A leucine on a loop of the target sits amid side chains from two of the binder's loops, close to strands rich in aspartate. The target is a PEP-CTERM protein-sorting domain-containing protein from an unclassified Nitrosospira, and the binder is a 125-residue nanobody. Every structure and binding effect described here is a computational prediction, not a measurement.

Target sequence: MRKTFSIFTASIVLAMSSTVEAGGFDGAQVTTTAYCCTAPMEADRISIPLTKVVGTGVEFTSGSIQTIRGFSIIGSNIDIGDSTIDLDYVVSSPSANGSFNGYVFDFSGPNLPVIAGVSLNPLSTFAASSIGLSFDSDTIRYNGAGLDISPTSRVLIDVVFAPAVPEPGTYAMLLAGLGLLGFMAQHRKISFQ

Starting nanobody: EVQLVESGGGLVQPGGSLRLSCAASGVNIRNMGVGWFRQAPGKGREFVATHDVRRGRERTNYADSVKGRFTISRDNAGNSVYLQMNSLRAEDTAVYYCLFVRFGSNPYDENSNYWGQGTQVTVSS

The two are predicted to dock like this:
């Protein structure tokens, strides 16, 4: 008995998965939380987390993040682009010294790409050595402790994403399902008199 | 090949004026940020002036030390950026560099940031 049921339907599905395009922050949720003055942890949280959808406008305008624990936040407008974070300060104020004084940006969404790097854009008004930047796969932390801030101050962050990959389990289950149905259909047609 | 050519530097007396120009070829500056930076002997490179139009917003920034005396401008059709420097002082003496920069994720392409070779400005009596 020949087992001639082939797996050629699997080939077609695999070819289609190779066209996935990498995305960015547009349409994702971003939750922004301010921290001072030691570390970005709950004990040092100085704001209520605020969530916005990344779009074409400024996500966090000066004064829109509500402070707690008697702190003030140095006024800035924070515009989240598809692969950028752009902080435009609107007041003069020294940033408090310490180990951390800044923001944590937490991103979420169904098609959010993995963050693979961050860097300070040269249009920024501070040297890269005076700014703290760190990241995880879905989080960016900005530390501006000790900065001398003015209404012309700007922190522009460029974001690098890892390439998008298709979800192999979904395609594998589809191919396995189609293969099994075809195999069962082929075996039912074999009969002897 | 991308090339940036600065011009307009030189020797000038205190209180004088100079106009720096930076012309780009091999790249279109229309959607880029532009800027001028300077480096005095023994010092790090410092921000002087920047300009960009992104996401429907125009920004022009000046260092406090030059505000009111220097003006950045750009000509997208001529693929050039300018720095008009008035009321020059001895402390403005430096090599001035133009910058064109893209925004966002292109970490493997050095063509994201384009720096000129520099033009000397010397303010001396």
């Amino acid at each position: 008995m020949r087992k001639t049921f082939s797996i050629f339907t699997a080939s077609i599905v695999l070819a289609m998965s190779s066209t996935v395009e990498a995305g960015g922050f547009d349409g994702a949720q971003v939750t922004t939380t301010a921290y001072c003055c030691t570390a970005p942890m709950e004990a040092d949280r100085i704001s209520i987390p605020l969530t916005k959808v990344v779009g074409t406008g400024v996500e966090f305008t000066s004064g829109s993040i509500q402070t707690i624990r008697g702190f003030s936040i140095i006024g800035s407008n924070i515009d989240i682009g598809d692969s950028t974070i752009d902080l435009d300060y609107v007041v003069s104020s020294p940033s408090a010294n310490g180990s951390f004084n800044g923001y944590v940006f937490d991103f979420s969404g169904p098609n959010l790409p993995v963050i693979a790097g961050v860097s300070l854009n040269p249009l920024s008004t501070f040297a890269a050595s005076s700014i703290g930047l760190s990241f995880d796969s879905d989080t960016i932390r900005y530390n501006g402790a000790g900065l001398d801030i003015s209404p012309t101050s700007r922190v522009l962050i460029d974001v690098v994403f890892a390439p998008a990959v298709p979800e192999p389990g979904t395609y594998a289950m589809l191919l396995a399902g189609l293969g099994l149905l075809g195999f069962m259909a082929q075996h039912r047609k074999i009969s002897f008199q | 090949e991308v090339q940036l050519v600065e011009s307009g530097g030189g020797l000038v007396q205190p209180g004088g004026s100079l106009r720096l120009s930076c012309a780009a070829s091999g790249v279109n500056i229309r959607n880029m940020g532009v800027g001028w930076f300077r480096q005095a002997p023994g010092k790090g490179r410092e921000f002087v002036a920047t300009h960009d139009v992104r996401r429907g917003r125009e920004r022009t920034n000046y260092a406090d030390s030059v505000k009111g005396r220097f003006t950045i401008s750009r000509d997208n059709a001529g693929n050039s950026v300018y720095l008009q420097m008035n009321s020059l002082r001895a402390e403005d003496t430096a090599v001035y560099y133009c910058l064109f920069v893209r925004f966002g994720s292109n970490p493997y392409d050095e063509n994201s940031n384009y720096w000129g070779q520099g033009t000397q400005v010397t303010v001396s009596s």

Numbering runs sequentially along each chain, without an antibody scheme, making that leucine the target's Leu123. Every substitution is in the binder, and each mutant is built from and compared with the working design, the best so far.

## Position 59

Is p.Arg59Ser, in CDR2, a tighter or a looser binder than the starting design? Much looser, by prediction, and it is dropped.

Arg59 forms salt bridges with target Asp86 and Asp88, despite the nearby positive charge of target Arg154. The mutant cannot be placed reliably, plausibly because serine has neither the charge nor the reach for those acids.

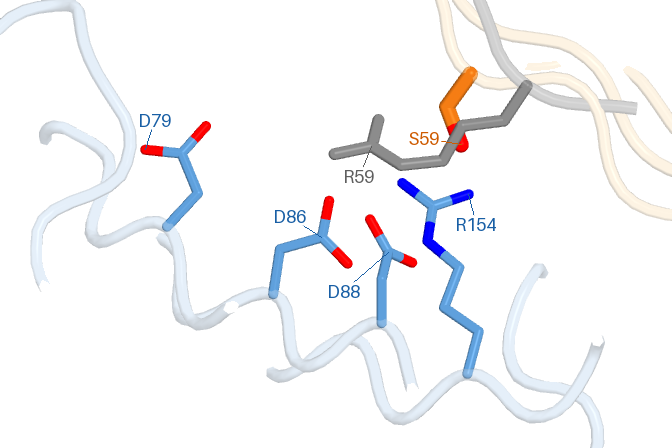
p.Arg59Ser near target Asp86, Asp88 and Arg154, with the old side chain gray, the new one orange and target residues blue. In every panel, a dashed line is a polar contact in that particular model; only those that persist from model to model count as bonds in the text.

## Position 101

How does p.Val101Leu, in CDR3, affect the bound state? It is predicted to destabilise it greatly.

Val101 rests against target Pro122 and Leu123, whereas the mutant has no dependable binding mode. Both side chains are hydrophobic, so leucine's extra length or different branching may be the difficulty. Valine stays.

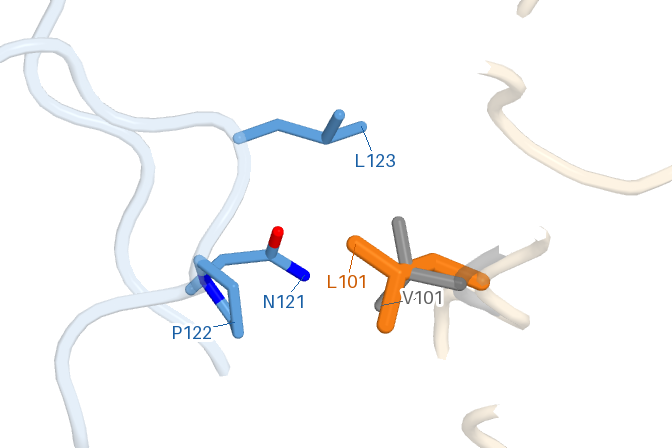
p.Val101Leu beside target Asn121, Pro122 and Leu123.

## Position 54

What does p.Arg54Leu, in CDR2, mean for target engagement? Stronger engagement is predicted, and this becomes the working design.

Arg54 hydrogen-bonds to target Thr84 and pairs with Asp86, but lies near the target's like-charged Arg154. Leucine instead lies against target Asp86 and Leu156. Relief from repulsion and a new hydrophobic contact apparently outweigh the lost polar bonds.

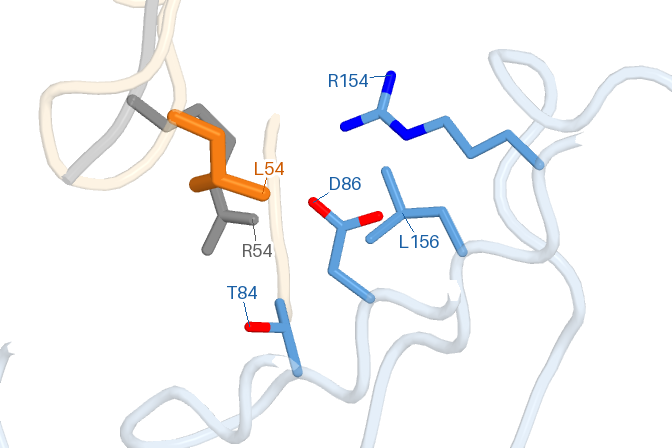
p.Arg54Leu among target Thr84, Asp86, Arg154 and Leu156.

## Positions 109 and 111

Do p.Asp109Glu and p.Asn111Ser together improve on the working design? No, predicted binding is on par, and neither is kept.

Neither CDR3 position touches the target steadily, before or after, which fits the result. Binder Arg57 gains a salt bridge with target Asp79, without evident benefit.

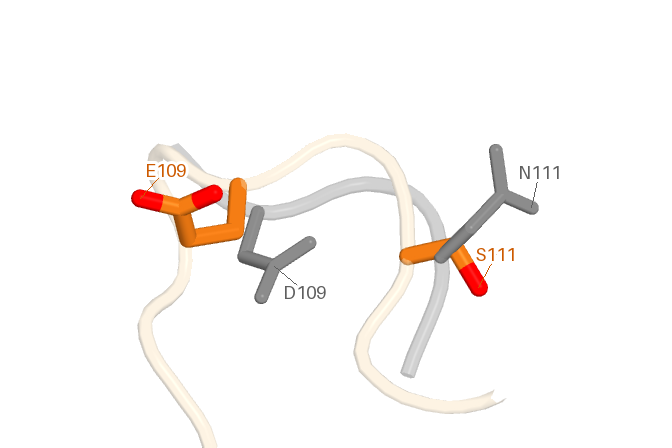
p.Asp109Glu and p.Asn111Ser, with no target residue close enough to draw.

## Positions 33 and 102

Is complex formation favoured by p.Gly33Pro with p.Arg102His? It is strongly disfavoured in the model, and both are discarded.

Gly33, in CDR1, grazes target Leu123, and the backbone of Arg102, in CDR3, hydrogen-bonds to target Asn121. The mutant's placement is uncertain. Proline could distort one loop or histidine unsettle the other, and the pairing cannot say which.

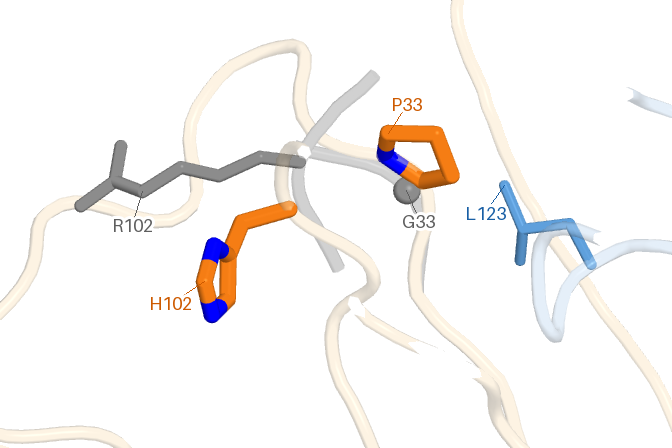
p.Gly33Pro and p.Arg102His overlaid on the earlier pose, near target Leu123.

## Position 33

Does p.Gly33Glu damage the interface? Yes, predicted binding suffers badly, so glycine stays.

Glycine's light touch on target Leu123 gives way to no trustworthy arrangement. Glutamate would bring bulk and charge beside a hydrophobic residue, and either could be costly.

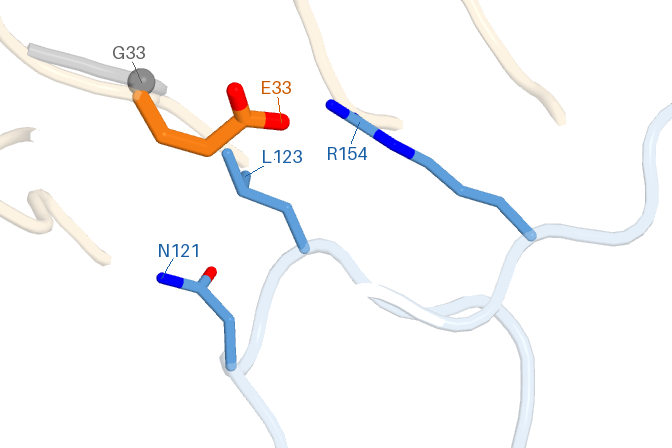
p.Gly33Glu overlaid on the earlier pose, near target Asn121, Leu123 and Arg154.

## Positions 50 and 104

Is the mutant carrying p.Thr50Phe and p.Gly104Trp tighter or looser? It is predicted to be far looser, and is set aside.

Thr50, in CDR2, meets target Leu123, while the backbone of Gly104, in CDR3, hydrogen-bonds to target Asp158. No convincing complex emerges with the two aromatic rings. Crowding is a reasonable guess, at either position or both.

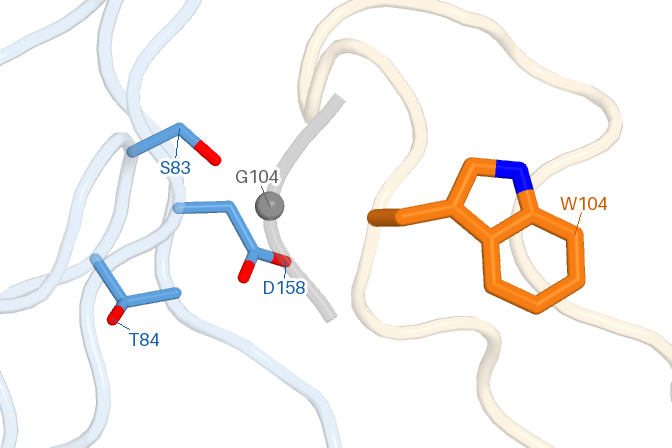
p.Gly104Trp overlaid on the earlier pose, near target Ser83, Thr84 and Asp158.

## Positions 101 and 103

What do p.Val101Ile and p.Phe103Met, both in CDR3, do to the bound state? The model destabilises it sharply, and neither is retained.

Isoleucine still meets target Pro122 and Leu123, and methionine, like phenylalanine, meets Leu123 and Leu156. Binder Asn113 loses target Pro122, while binder Arg57 gains a salt bridge to Asp79 and the Gly104 backbone a hydrogen bond to Ser83. These contacts do not explain so large a loss.

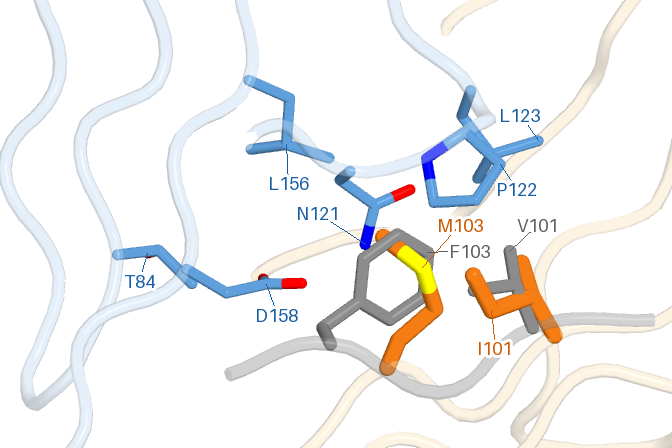
p.Val101Ile and p.Phe103Met beside target Pro122, Leu123 and Leu156.

## Positions 52 and 99

What follows for engagement from p.Asp52Glu with p.Leu99Ile? Much weaker engagement is expected, so the working design stands.

Asp52, in CDR2, touches target Leu123 and forms a salt bridge with Arg154. Leu99, in CDR3, only brushes target Pro122 and Leu123. The mutant finds no reliable placement. Charge and hydrophobicity are preserved, which suggests that geometry matters at one or both positions.

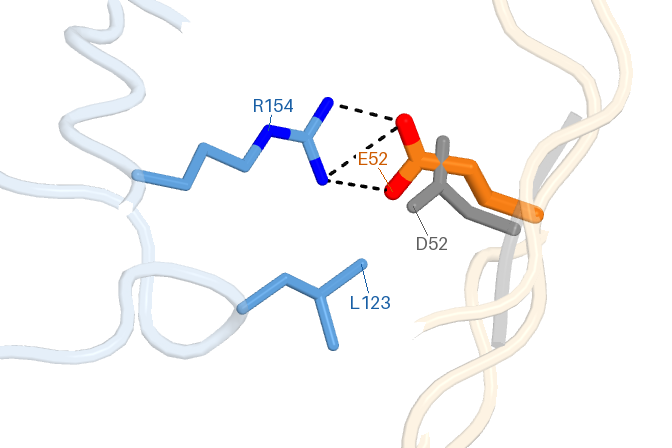
p.Asp52Glu beside target Leu123 and Arg154.

## Position 33 again

Is p.Gly33Tyr an improvement? No, it is predicted to be a large step backward and is dropped.

Where glycine skims target Leu123, tyrosine yields no credible complex. Proline, glutamate and tyrosine differ widely yet all appear in much poorer mutants. Lack of room, or a need for glycine's backbone freedom, would fit all three.

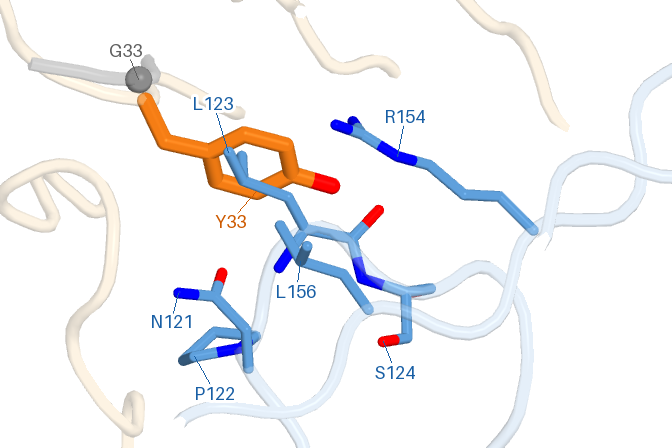
p.Gly33Tyr overlaid on the earlier pose, near target Pro122, Leu123 and Arg154.

## Positions 104 and 111

Is complex formation favoured by p.Gly104Ser with p.Asn111Ser? Yes, it is predicted to be favoured, and both join p.Arg54Leu in the working design.

Ser104 gives up glycine's backbone bond to target Asp158 and makes no steady contact, while Ser111 now lightly touches target Asn121 and Asp158. Binder Arg55 settles against target Asp79, binder Arg57 forms a salt bridge with it, and binder Pro107 reaches target Gly23. Meanwhile binder Val101, Arg102 and Phe103 lose their contacts with target Pro122, Asn121 and Leu156, respectively.

This looks like a repositioning of CDR3. Ser111 brought no gain alongside Glu109, but neither serine is tested alone, so the credit belongs to the pair.

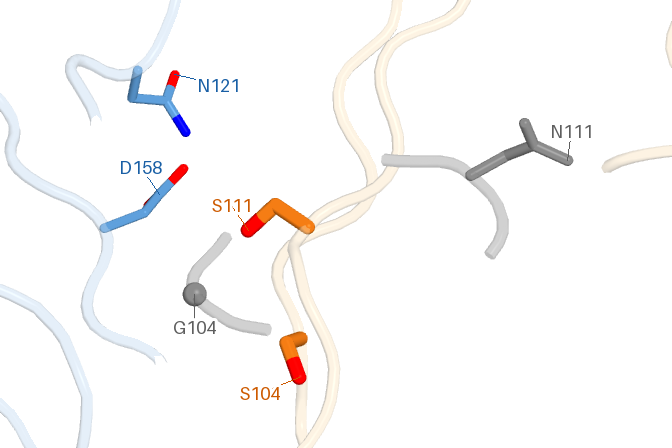
p.Gly104Ser and p.Asn111Ser near target Asn121 and Asp158, with the old binder laid onto the new pose.

## Position 113

Does p.Asn113Asp, in CDR3, damage the interface? Yes, binding is predicted to suffer, and asparagine stays.

Both side chains touch target Pro122, but in the mutant binder Arg55 no longer rests against target Asp79. Aspartate has nearly the same shape as asparagine, so its charge may be unwelcome beside a nonpolar proline on an acidic target.

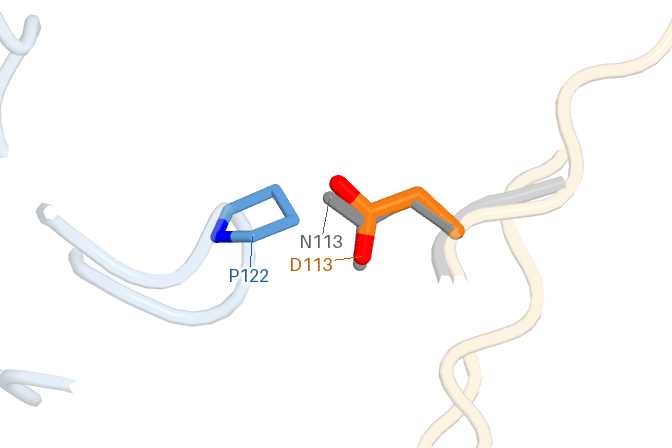
p.Asn113Asp beside target Pro122.

## Positions 99 and 108

Do p.Leu99Val and p.Tyr108Trp, both in CDR3, make a tighter or a looser binder? Looser, by prediction, and neither is kept.

The shorter valine hardly reaches target Pro122, which Leu99 contacts. Tyr108 nestles against target Ala22, Phe161, Ala162 and Pro163, whereas tryptophan keeps only Pro163. Binder Val101 and Trp115 gain target Pro122, and binder Phe103 regains Leu156, apparently without making up the loss. Either substitution could be responsible.

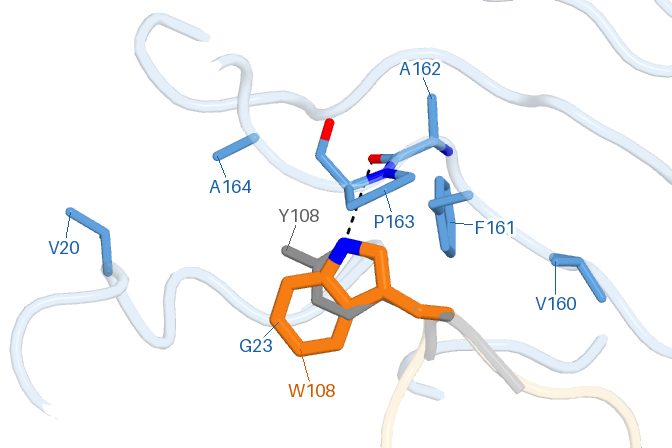
p.Tyr108Trp near target Phe161, Ala162 and Pro163.

## Position 58

How does p.Glu58Asp, in CDR2, affect the bound state? It is essentially unaltered in the model, and glutamate stays.

Although flanked by arginines that engage the target, neither acid makes a steady contact, so shortening this side chain probably matters little.

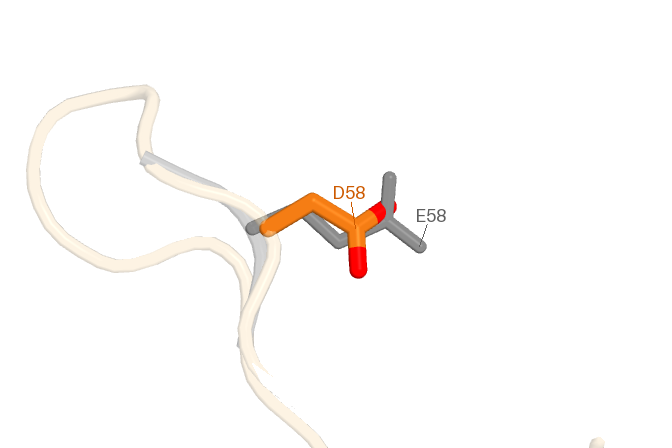
p.Glu58Asp, with no target residue close enough to draw.

## Position 54 again

What does p.Leu54Ile mean for engagement? Predicted engagement is far weaker, so leucine remains.

Both isomers touch target Leu156, and binder Phe103 regains it too. However, binder Arg55 loses its packing and salt bridge with target Asp79, pairing with Asp26 instead. Isoleucine branches closer to the backbone, which may shift CDR2 and displace its neighbour.

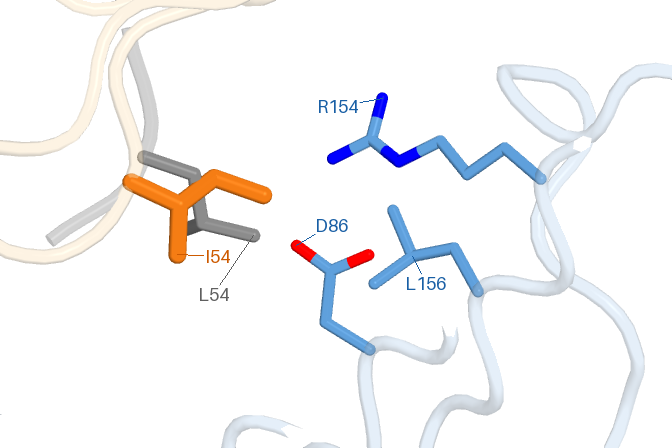
p.Leu54Ile beside target Asp86, Arg154 and Leu156.

## Positions 109 and 113

Is p.Asp109Glu with p.Asn113Asp an improvement? No, it is a large predicted setback, and both are discarded.

Asp109 grazes target Val160 and Asn113 meets target Pro122, but the mutant cannot be positioned with confidence. Asp113 alone is already unfavourable. The steeper decline suggests that Glu109 adds a cost, now that this position lies near the target.

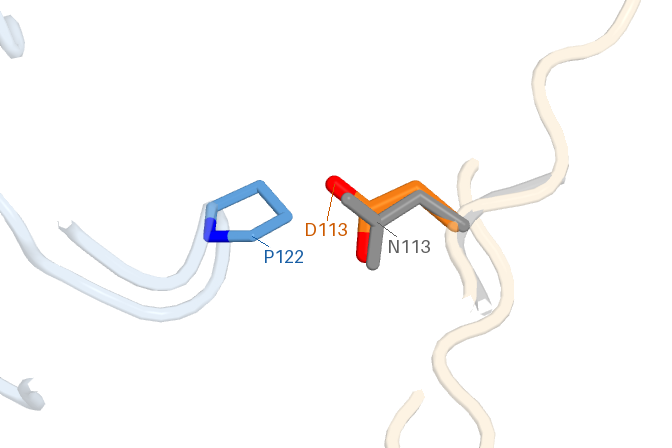
p.Asn113Asp overlaid on the earlier pose, beside target Pro122.

## Positions 57 and 108

Is complex formation favoured by p.Arg57Ser with p.Tyr108Asp? It is predicted to be heavily disfavoured, and the working design stands.

Serine removes the salt bridge from CDR2 to target Asp79, while aspartate puts a charge where tyrosine's ring meets target Ala22, Phe161, Ala162 and Pro163. No dependable complex results, and either change could account for that.

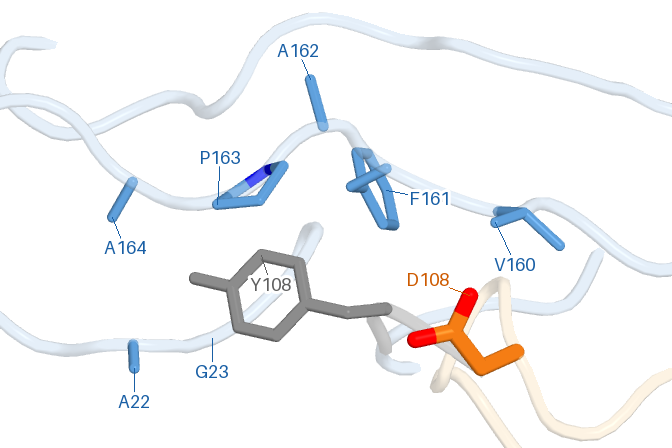
p.Tyr108Asp overlaid on the earlier pose, near target Ala22, Phe161, Ala162 and Pro163.

## What the target asks of a binder

The best design carries p.Arg54Leu, p.Gly104Ser and p.Asn111Ser. It has a confidently modelled interface and is predicted to bind far better than the start.

Final nanobody: EVQLVESGGGLVQPGGSLRLSCAASGVNIRNMGVGWFRQAPGKGREFVATHDVLRGRERTNYADSVKGRFTISRDNAGNSVYLQMNSLRAEDTAVYYCLFVRFSSNPYDESSNYWGQGTQVTVSS

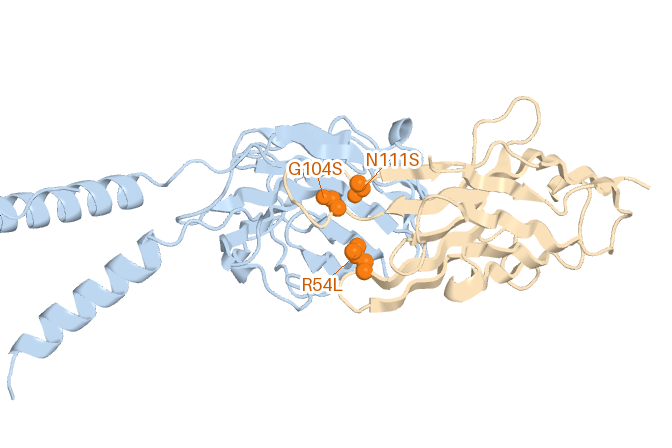
The final complex, with the target pale blue, the binder pale orange and the substituted side chains as orange spheres.

The predictions favour charges matched to their surroundings in CDR2: binder Arg55 and Arg57 at target Asp79, Arg59 at Asp86 and Asp88, and Asp52 at Arg154. At binder position 54, facing target Leu156, they prefer leucine to both arginine and isoleucine.

Around target Leu123 they favour the existing fit of binder Thr50, Val101 and Phe103, with glycine at 33. Binder Leu99 and neutral Asn113 cover target Pro122, and framework Phe47 meets target Thr125. Further along, binder Pro107, Tyr108 and Glu110 hold the target's stretch from Val160 to Pro163, with a backbone hydrogen bond between Pro107 and Phe161. Serines at binder positions 104 and 111 are favoured as a pair.

The predictions argue against added bulk near target Leu123, against stripping the binder of Arg59, and against a negative charge at its position 113. Tyr108 is best left in place, though it is only ever changed alongside another residue. Even swaps between similar hydrophobic side chains can be costly here, so shape appears to matter as much as chemical class.